Q: The target is 50S ribosomal protein L25 from Actinomycetes: MSEEIKLVVQQRTEFGKGAARRARRAGKIPAVLYGHGTEPKHLSLPAIEFARVIREHGRNAVLTLDIEGDKPQLALTKSIQVHPLKNYIEHVDLLLGQRGERVGGKGPGPF

The starting minibinder is: HNEEVVTKEGGIIRVTIIAMVPISEELIQILVLIIMSLLYDPDDPKKNVEVEVKKDEKTDGYRVKVILYSTDEEEAKIRVKIIKEILGVEDQ

This is the structural model for those sequences.
Amino acid sequence: MSEEIKLVVQQRTEFGKGAARRARRAGKIPAVLYGHGTEPKHLSLPAIEFARVIREHGRNAVLTLDIEGDKPQLALTKSIQVHPLKNYIEHVDLLLGQRGERVGGKGPGPF
Amino acid sequence: HNEEVVTKEGGIIRVTIIAMVPISEELIQILVLIIMSLLYDPDDPKKNVEVEVKKDEKTDGYRVKVILYSTDEEEAKIRVKIIKEILGVEDQ
């Protein structure tokens, strides 16, 4: 699938347990976007829209992140970090994609 | 298939949502984590949510049961809407 899947995200400026809890109560999931030698970007994902992407396209979909105050970026969901004792998402790791090419290899499936 | 049952007793609102979700178990577990991340607070157990996932023998899908507890009717309605949107349940 090469369909564009857009998520509008915000940059995060607060960190730590208190900030993460406030974000979750606001319907956001913390995320970190990195790769290709770039500085990490700390983002807030809209949880309901992320859930829709998971339901409709799976976890390996290429995402177009519309980042407030910055240019759009392509990304893949690399991993979902879960708190080992409390069963909530600590943050989502997003890996930068480049040039609009399909990332992850020669066909459908994980790489 | 999809069901919503609300009971109100002694100031406690209990909402049970049952949804048939026709995606892989791996993806359902991600949806469950999203539900738990938004609605479950281990430091405030009176705002609890419980989730049970069982394979449905008849449809090759999964039955997801979510039980939500609240003492505030407006909070309960908001949380039910969030759960339904995460699971992809349309209002009937």

All structures here, and all verdicts on whether binding strengthens, weakens or holds, are computed rather than measured.

The first design makes the binder replacements L31->S, S37->E and I82->T. L31 rests against target A51, I54 and R55, S37 hydrogen-bonds to target R24 and I89, and I82 grazes target I48. What happens?

A: Predicted affinity falls sharply, and no reliable binding arrangement emerges. Lost hydrophobic contact and crowding at position 37 are plausible causes. The starting design remains the incumbent, the best so far.

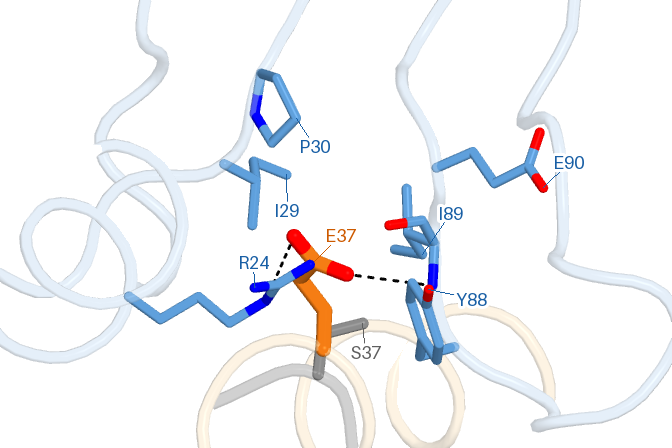
S37->E near target R24 and I89, with the old side chain gray, the new one orange and target residues blue. In every panel, a dashed line is a polar contact in that particular model; a bond that most other predictions lack is treated as absent in the text.

Q: What about L27->N, K46->E and K47->P? L27 touches target I54, G58 and R59, while neither lysine has a steady partner.

A: Predicted affinity holds, so the incumbent stays. N27 keeps I54 and hydrogen-bonds to the R59 backbone, perhaps offsetting lost hydrophobic contact.

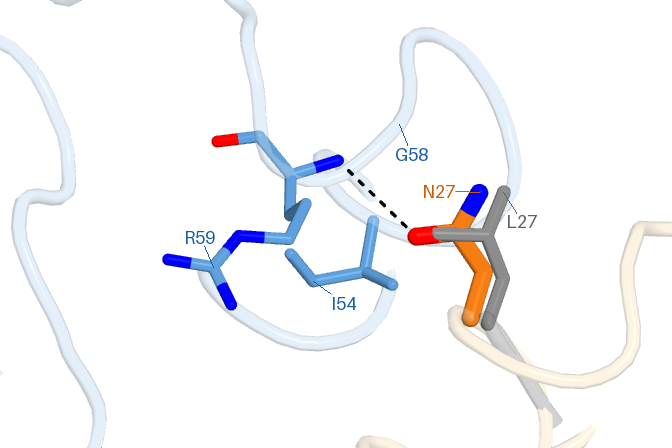
L27->N with target I54, G58 and R59.

Q: And L27->I, L31->A and L87->E? L27 and L31 both cover target I54, and L87 brushes target R55.

A: Predicted affinity falls. I27 touches target I54 and R55, but A31 loses steady contact, suggesting that alanine is too short.

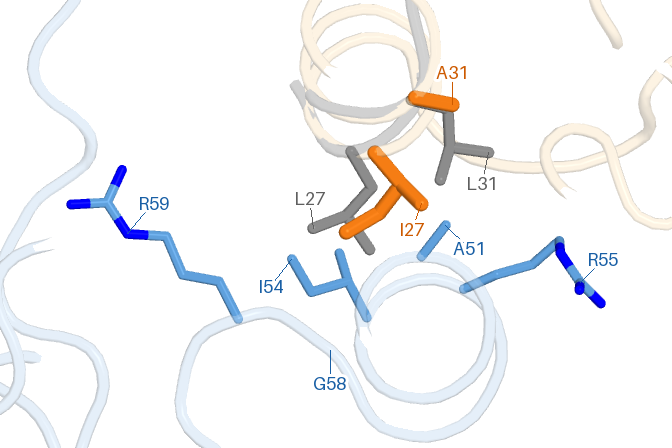
L27->I and L31->A near target A51, I54 and R55.

Q: Take L27->E, D41->Q and R79->E. L27 lies against target I54, G58 and R59, D41 forms salt bridges with target R21 and R25, and R79 has no steady partner.

A: Predicted affinity is essentially unchanged, and nothing is kept. E27 retains I54 and G58, while Q41 only skims the arginines, so those salt bridges seem dispensable.

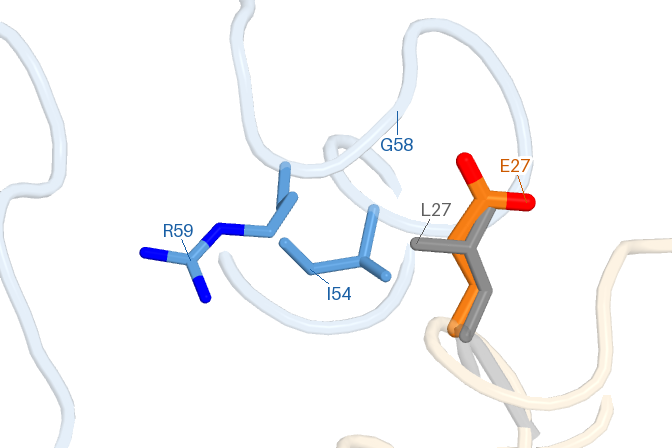
L27->E with target I54, G58 and R59.

Q: Suppose L27->N, beside target I54 and R59, comes with K8->R and Y40->L. K8 makes no steady contact, and Y40 grazes target K86.

A: Predicted affinity rises, and this becomes the incumbent. N27 again bonds to the R59 backbone, and binder E26 meets R59. Both also occur in the earlier, neutral N27 design, so contacts alone do not explain the gain.

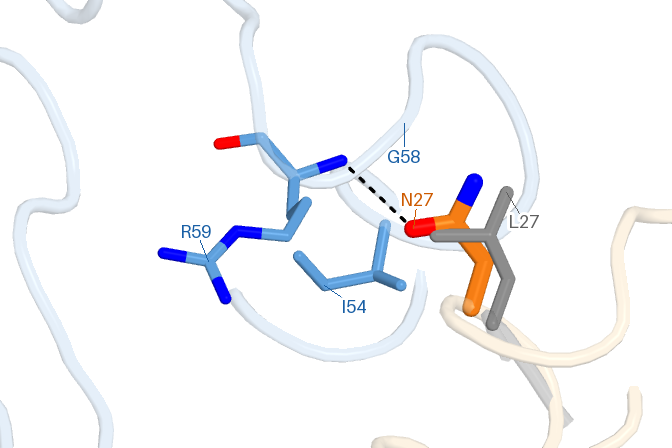
L27->N beside target I54, G58 and R59.

Q: What do I28->A, L33->Q and K58->D do? Only L33 has steady contacts, with target V82 and I89.

A: Predicted affinity rises, and all three join the incumbent. Q33 keeps both partners, binder I34 gains target A47, and binder M36 gains target N87 and Y88. The helix may sit better, though no single replacement can be credited.

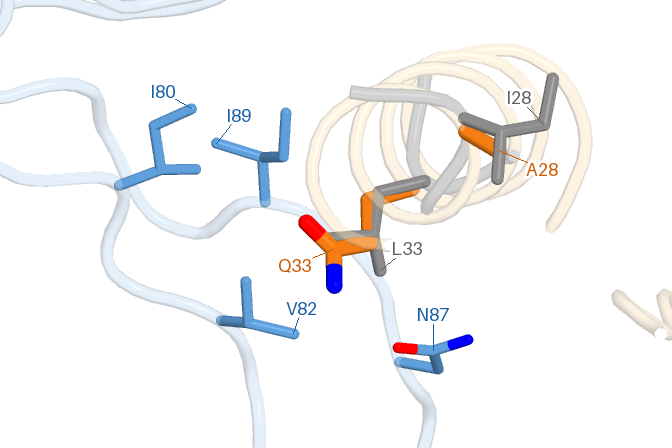
L33->Q and I28->A, with target V82, N87 and I89.

Q: How about Q33->T, D43->Q and I86->T? Q33 touches target V82 and I89, D43 brushes target K17, and I86 contacts target A51 and R55.

A: Predicted affinity falls, leaving the incumbent in place. Both threonines keep those partners, but Q43 has none and binder I34 loses target I29. Smaller side chains may fit less snugly.

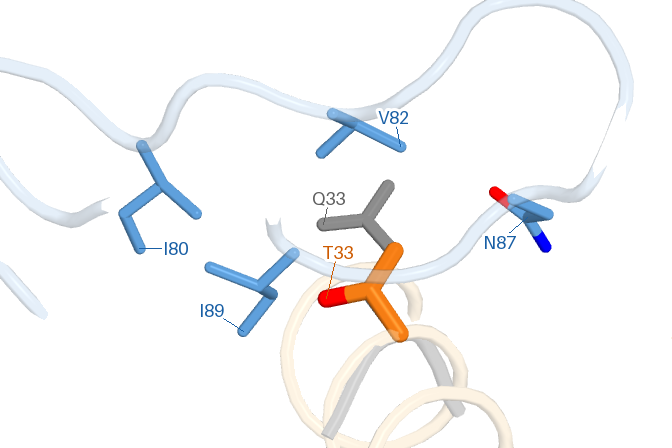
Q33->T near target V82 and I89.

Q: Consider E26->R, L40->K and D43->E. E26 forms a salt bridge with target R59, L40 rests on target K86, and D43 grazes target K17.

A: Here predicted affinity falls. R26 puts positive charge beside R59, and K40 hardly reaches K86. Repulsion probably outweighs the new salt bridges from binder D41 and E43 to target R21.

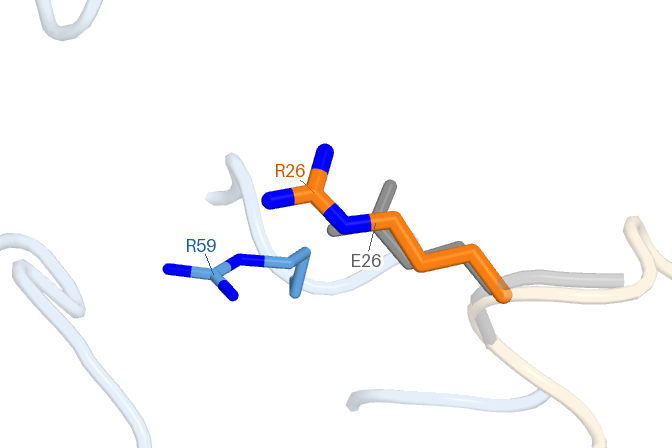
E26->R beside target R59.

Q: What follows from I30->W, L40->Q and I86->E? I30 nestles among target I54, R59 and I80, L40 meets target K86, and I86 meets target A51 and R55.

A: Predicted affinity falls steeply, with no dependable placement of the binder. Tryptophan may be too bulky, and glutamate may suit the nonpolar A51 poorly.

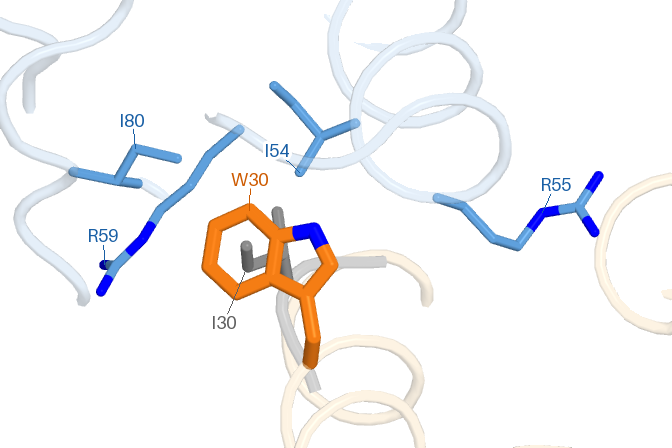
I30->W with target I54, R59 and I80.

Q: And E26->M, M36->L and L87->K? E26 pairs with target R59, M36 lies along target N87 and Y88, and L87 skims target R55.

A: The fall in predicted affinity is large. M26 and L36 keep their neighbors, but the R59 salt bridge disappears, as does binder S37's hydrogen bond to target I89. Losing these polar links may be the cause.

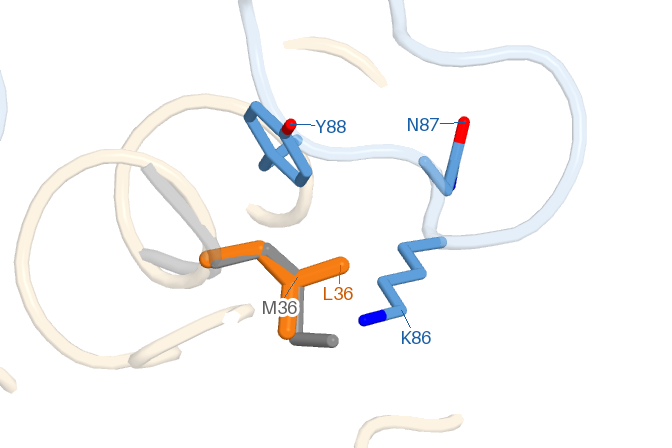
M36->L near target N87 and Y88.

Q: What of I30->L, L38->F and D43->N? I30 contacts target I54, R59 and I80, L38 contacts target G27 and A47, and D43 brushes target K17.

A: Predicted affinity falls. L30 keeps its partners, while F38 spreads over target R25, A26, G27 and I48 but leaves A47. The ring may fit poorly despite its reach.

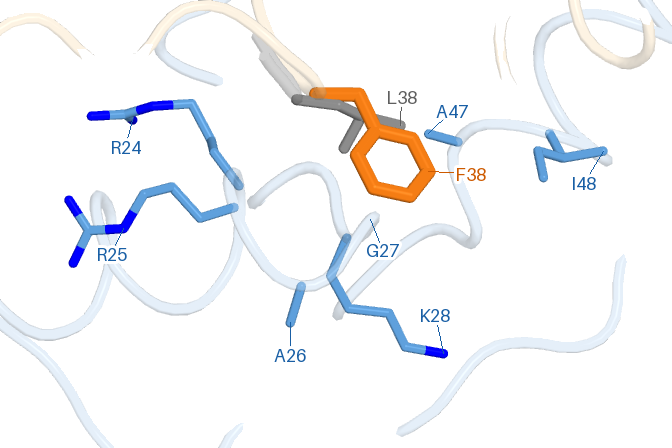
L38->F near target R25, A26, G27 and I48.

Q: Take E26->G, M36->E and I86->T. The old residues touch target R59, N87 and Y88, and A51 and R55, respectively.

A: This design's predicted affinity falls. G26 loses R59, and E36 hydrogen-bonds to N87 but leaves Y88. Binder I34 also loses target F50. One new bond apparently cannot compensate.

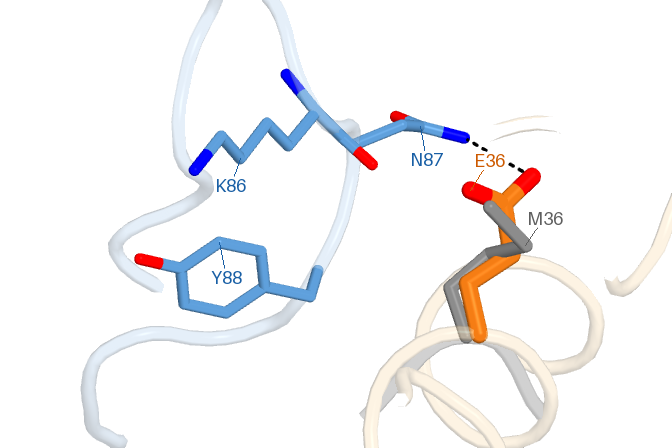
M36->E near target N87 and Y88.

Q: How do I23->R, L40->F and E85->Q fare? I23 leans on target R55, L40 on target K86, and E85 contacts target I48 and R55.

A: Predicted affinity falls. R23 bonds to the backbone of target E56 and H57, and F40 adds target Y88. However, hydrogen bonds from binder N27 to target R59 and binder P42 to target K86 vanish, possibly a poor trade.

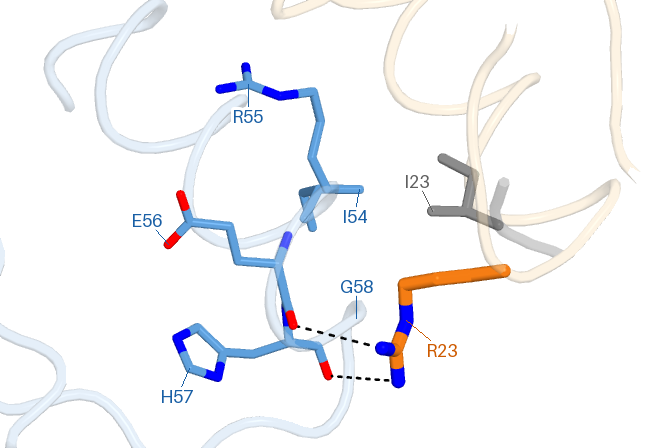
I23->R near target R55, E56 and H57.

Q: What about I30->V, L38->A and P42->I? I30 touches target I54, R59 and I80, and L38 target G27 and A47. P42 lies against target Y88 and bonds through its backbone to target K86.

A: Predicted affinity falls. V30 loses R59, A38 loses steady contact, and I42 keeps only Y88. The shorter helix side chains probably leave gaps.

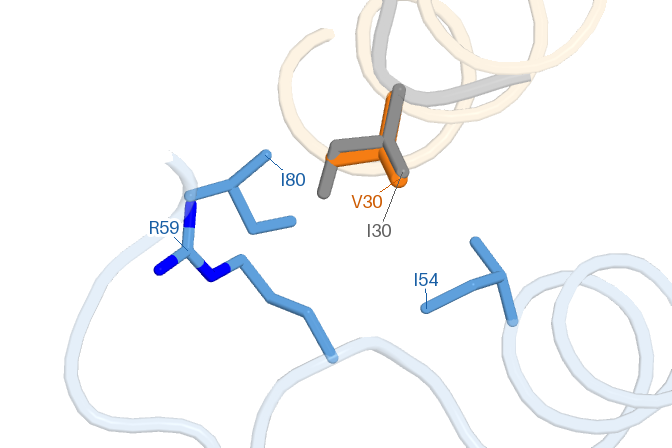
I30->V with target I54, R59 and I80.

Q: And D43->W, I86->D and G88->D? D43 grazes target K17, I86 contacts target A51 and R55, and G88 brushes R55.

A: Predicted affinity falls. W43 reaches target R21 and D88 meets R55, but D86 abandons A51 and binder P42 loses its bond to target K86. Those losses likely dominate.

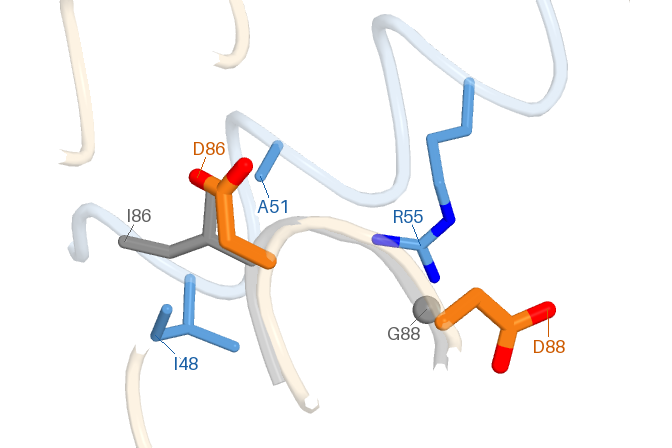
I86->D and G88->D near target A51 and R55.

Q: Consider L40->W, P42->F and I86->E. L40 and P42 engage target K86, P42 also touches target Y88, and I86 meets target A51 and R55.

A: Predicted affinity falls sharply, and no trustworthy complex emerges. The rings may crowd the loop, although the earlier E86 design fares similarly without them.

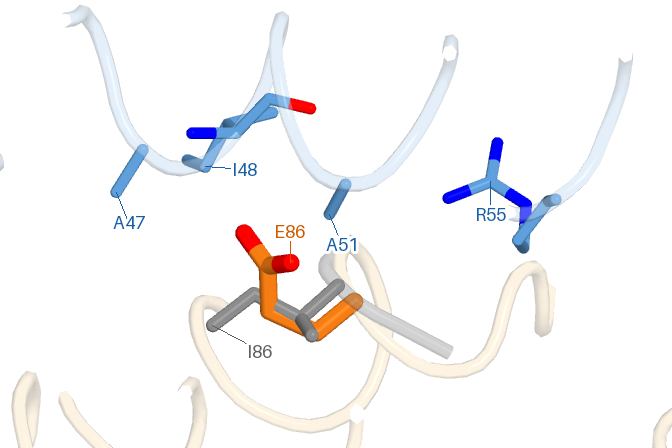
I86->E laid onto the incumbent's pose, near target A51 and R55.

Q: What happens with N27->L, Q33->L and I78->E? N27 touches target I54 and bonds to target R59, Q33 touches target V82 and I89, and I78 has no steady partner.

A: Predicted affinity falls. The leucines regain their starting contacts, but N27's hydrogen bond goes, and binder E26, I34 and M36 lose target R59, A47 and N87, respectively. The polar pair may seat the helix better, though E78 could also matter.

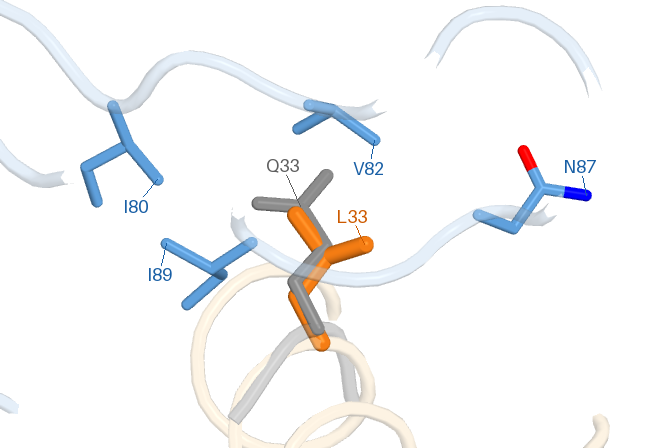
Q33->L near target V82, N87 and I89.

Q: How about Q33->E, L38->E and I86->Y? These touch target V82 and I89, G27 and A47, and A51 and R55, respectively.

A: There is a large fall in predicted affinity. E33 keeps its partners and Y86 adds target A47 and I48, but E38 loses A47 and binder P42 loses its bond to target K86. Charges against nonpolar surface are probably costly.

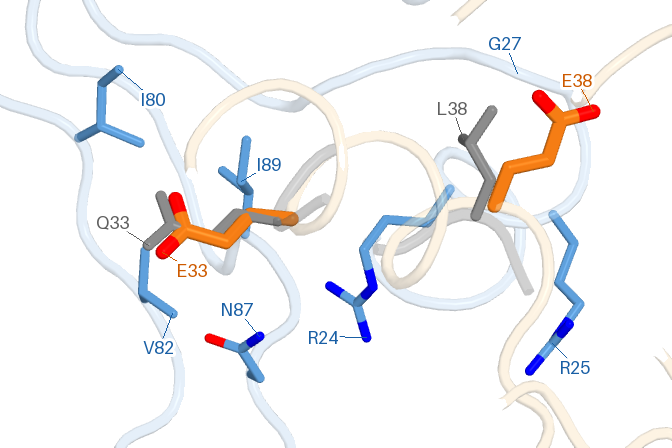
Q33->E and L38->E near target G27, V82 and I89.

Q: And S37->A, L38->F and D43->N? S37 hydrogen-bonds to the target I89 backbone, L38 touches target G27 and A47, and D43 skims target K17.

A: Predicted affinity falls. F38 reaches more surface and binder Q33 gains a backbone bond to I89, but alanine lacks serine's hydroxyl. That loss may contribute, though F38 and N43 also appear in an earlier design that falls.

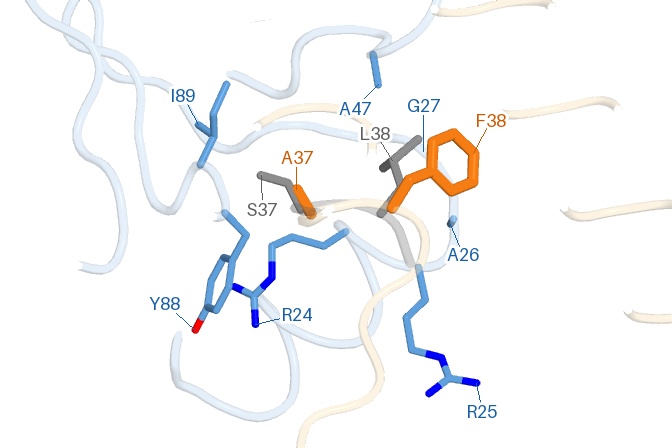
L38->F and S37->A near target G27, A47 and I89.

Q: Which design is best overall?

A: The incumbent carrying K8->R, L27->N, I28->A, L33->Q, Y40->L and K58->D, whose predicted affinity is far above the start's: HNEEVVTREGGIIRVTIIAMVPISEENAQILVQIIMSLLLDPDDPKKNVEVEVKKDEDTDGYRVKVILYSTDEEEAKIRVKIIKEILGVEDQ

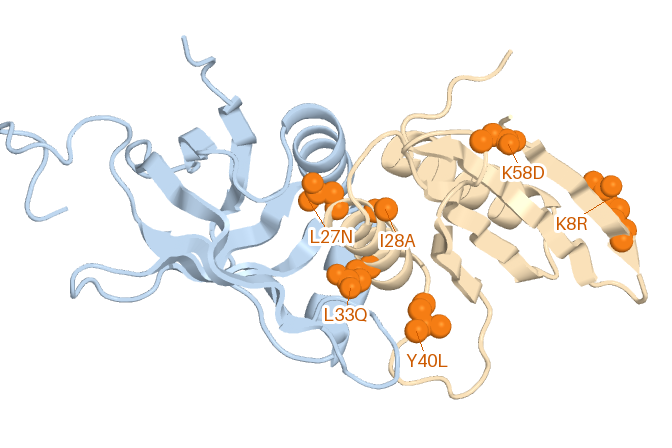
The final complex, with the target pale blue, the binder pale orange and changed side chains as orange spheres.

Q: What does this target want from a binder?

A: The predictions favor a helix with medium-sized aliphatic side chains: binder I30, L31, I34 and L38, covering target I29, A47, F50, A51, I54 and I80. Binder I23 and I86 flank this core at target R55, while M36, L40 and P42 meet the target loop from K86 to Y88.

Around it, they favor an acid at binder 26 facing target R59, asparagine at 27 and serine at 37 for hydrogen bonds to the target backbone, and neutral glutamine at 33.

They disfavor shrinking the core, crowding it with aromatic rings, putting acids at binder 38 or 86, and placing positive charge beside target R59. Since replacements come in groups, each preference remains an inference.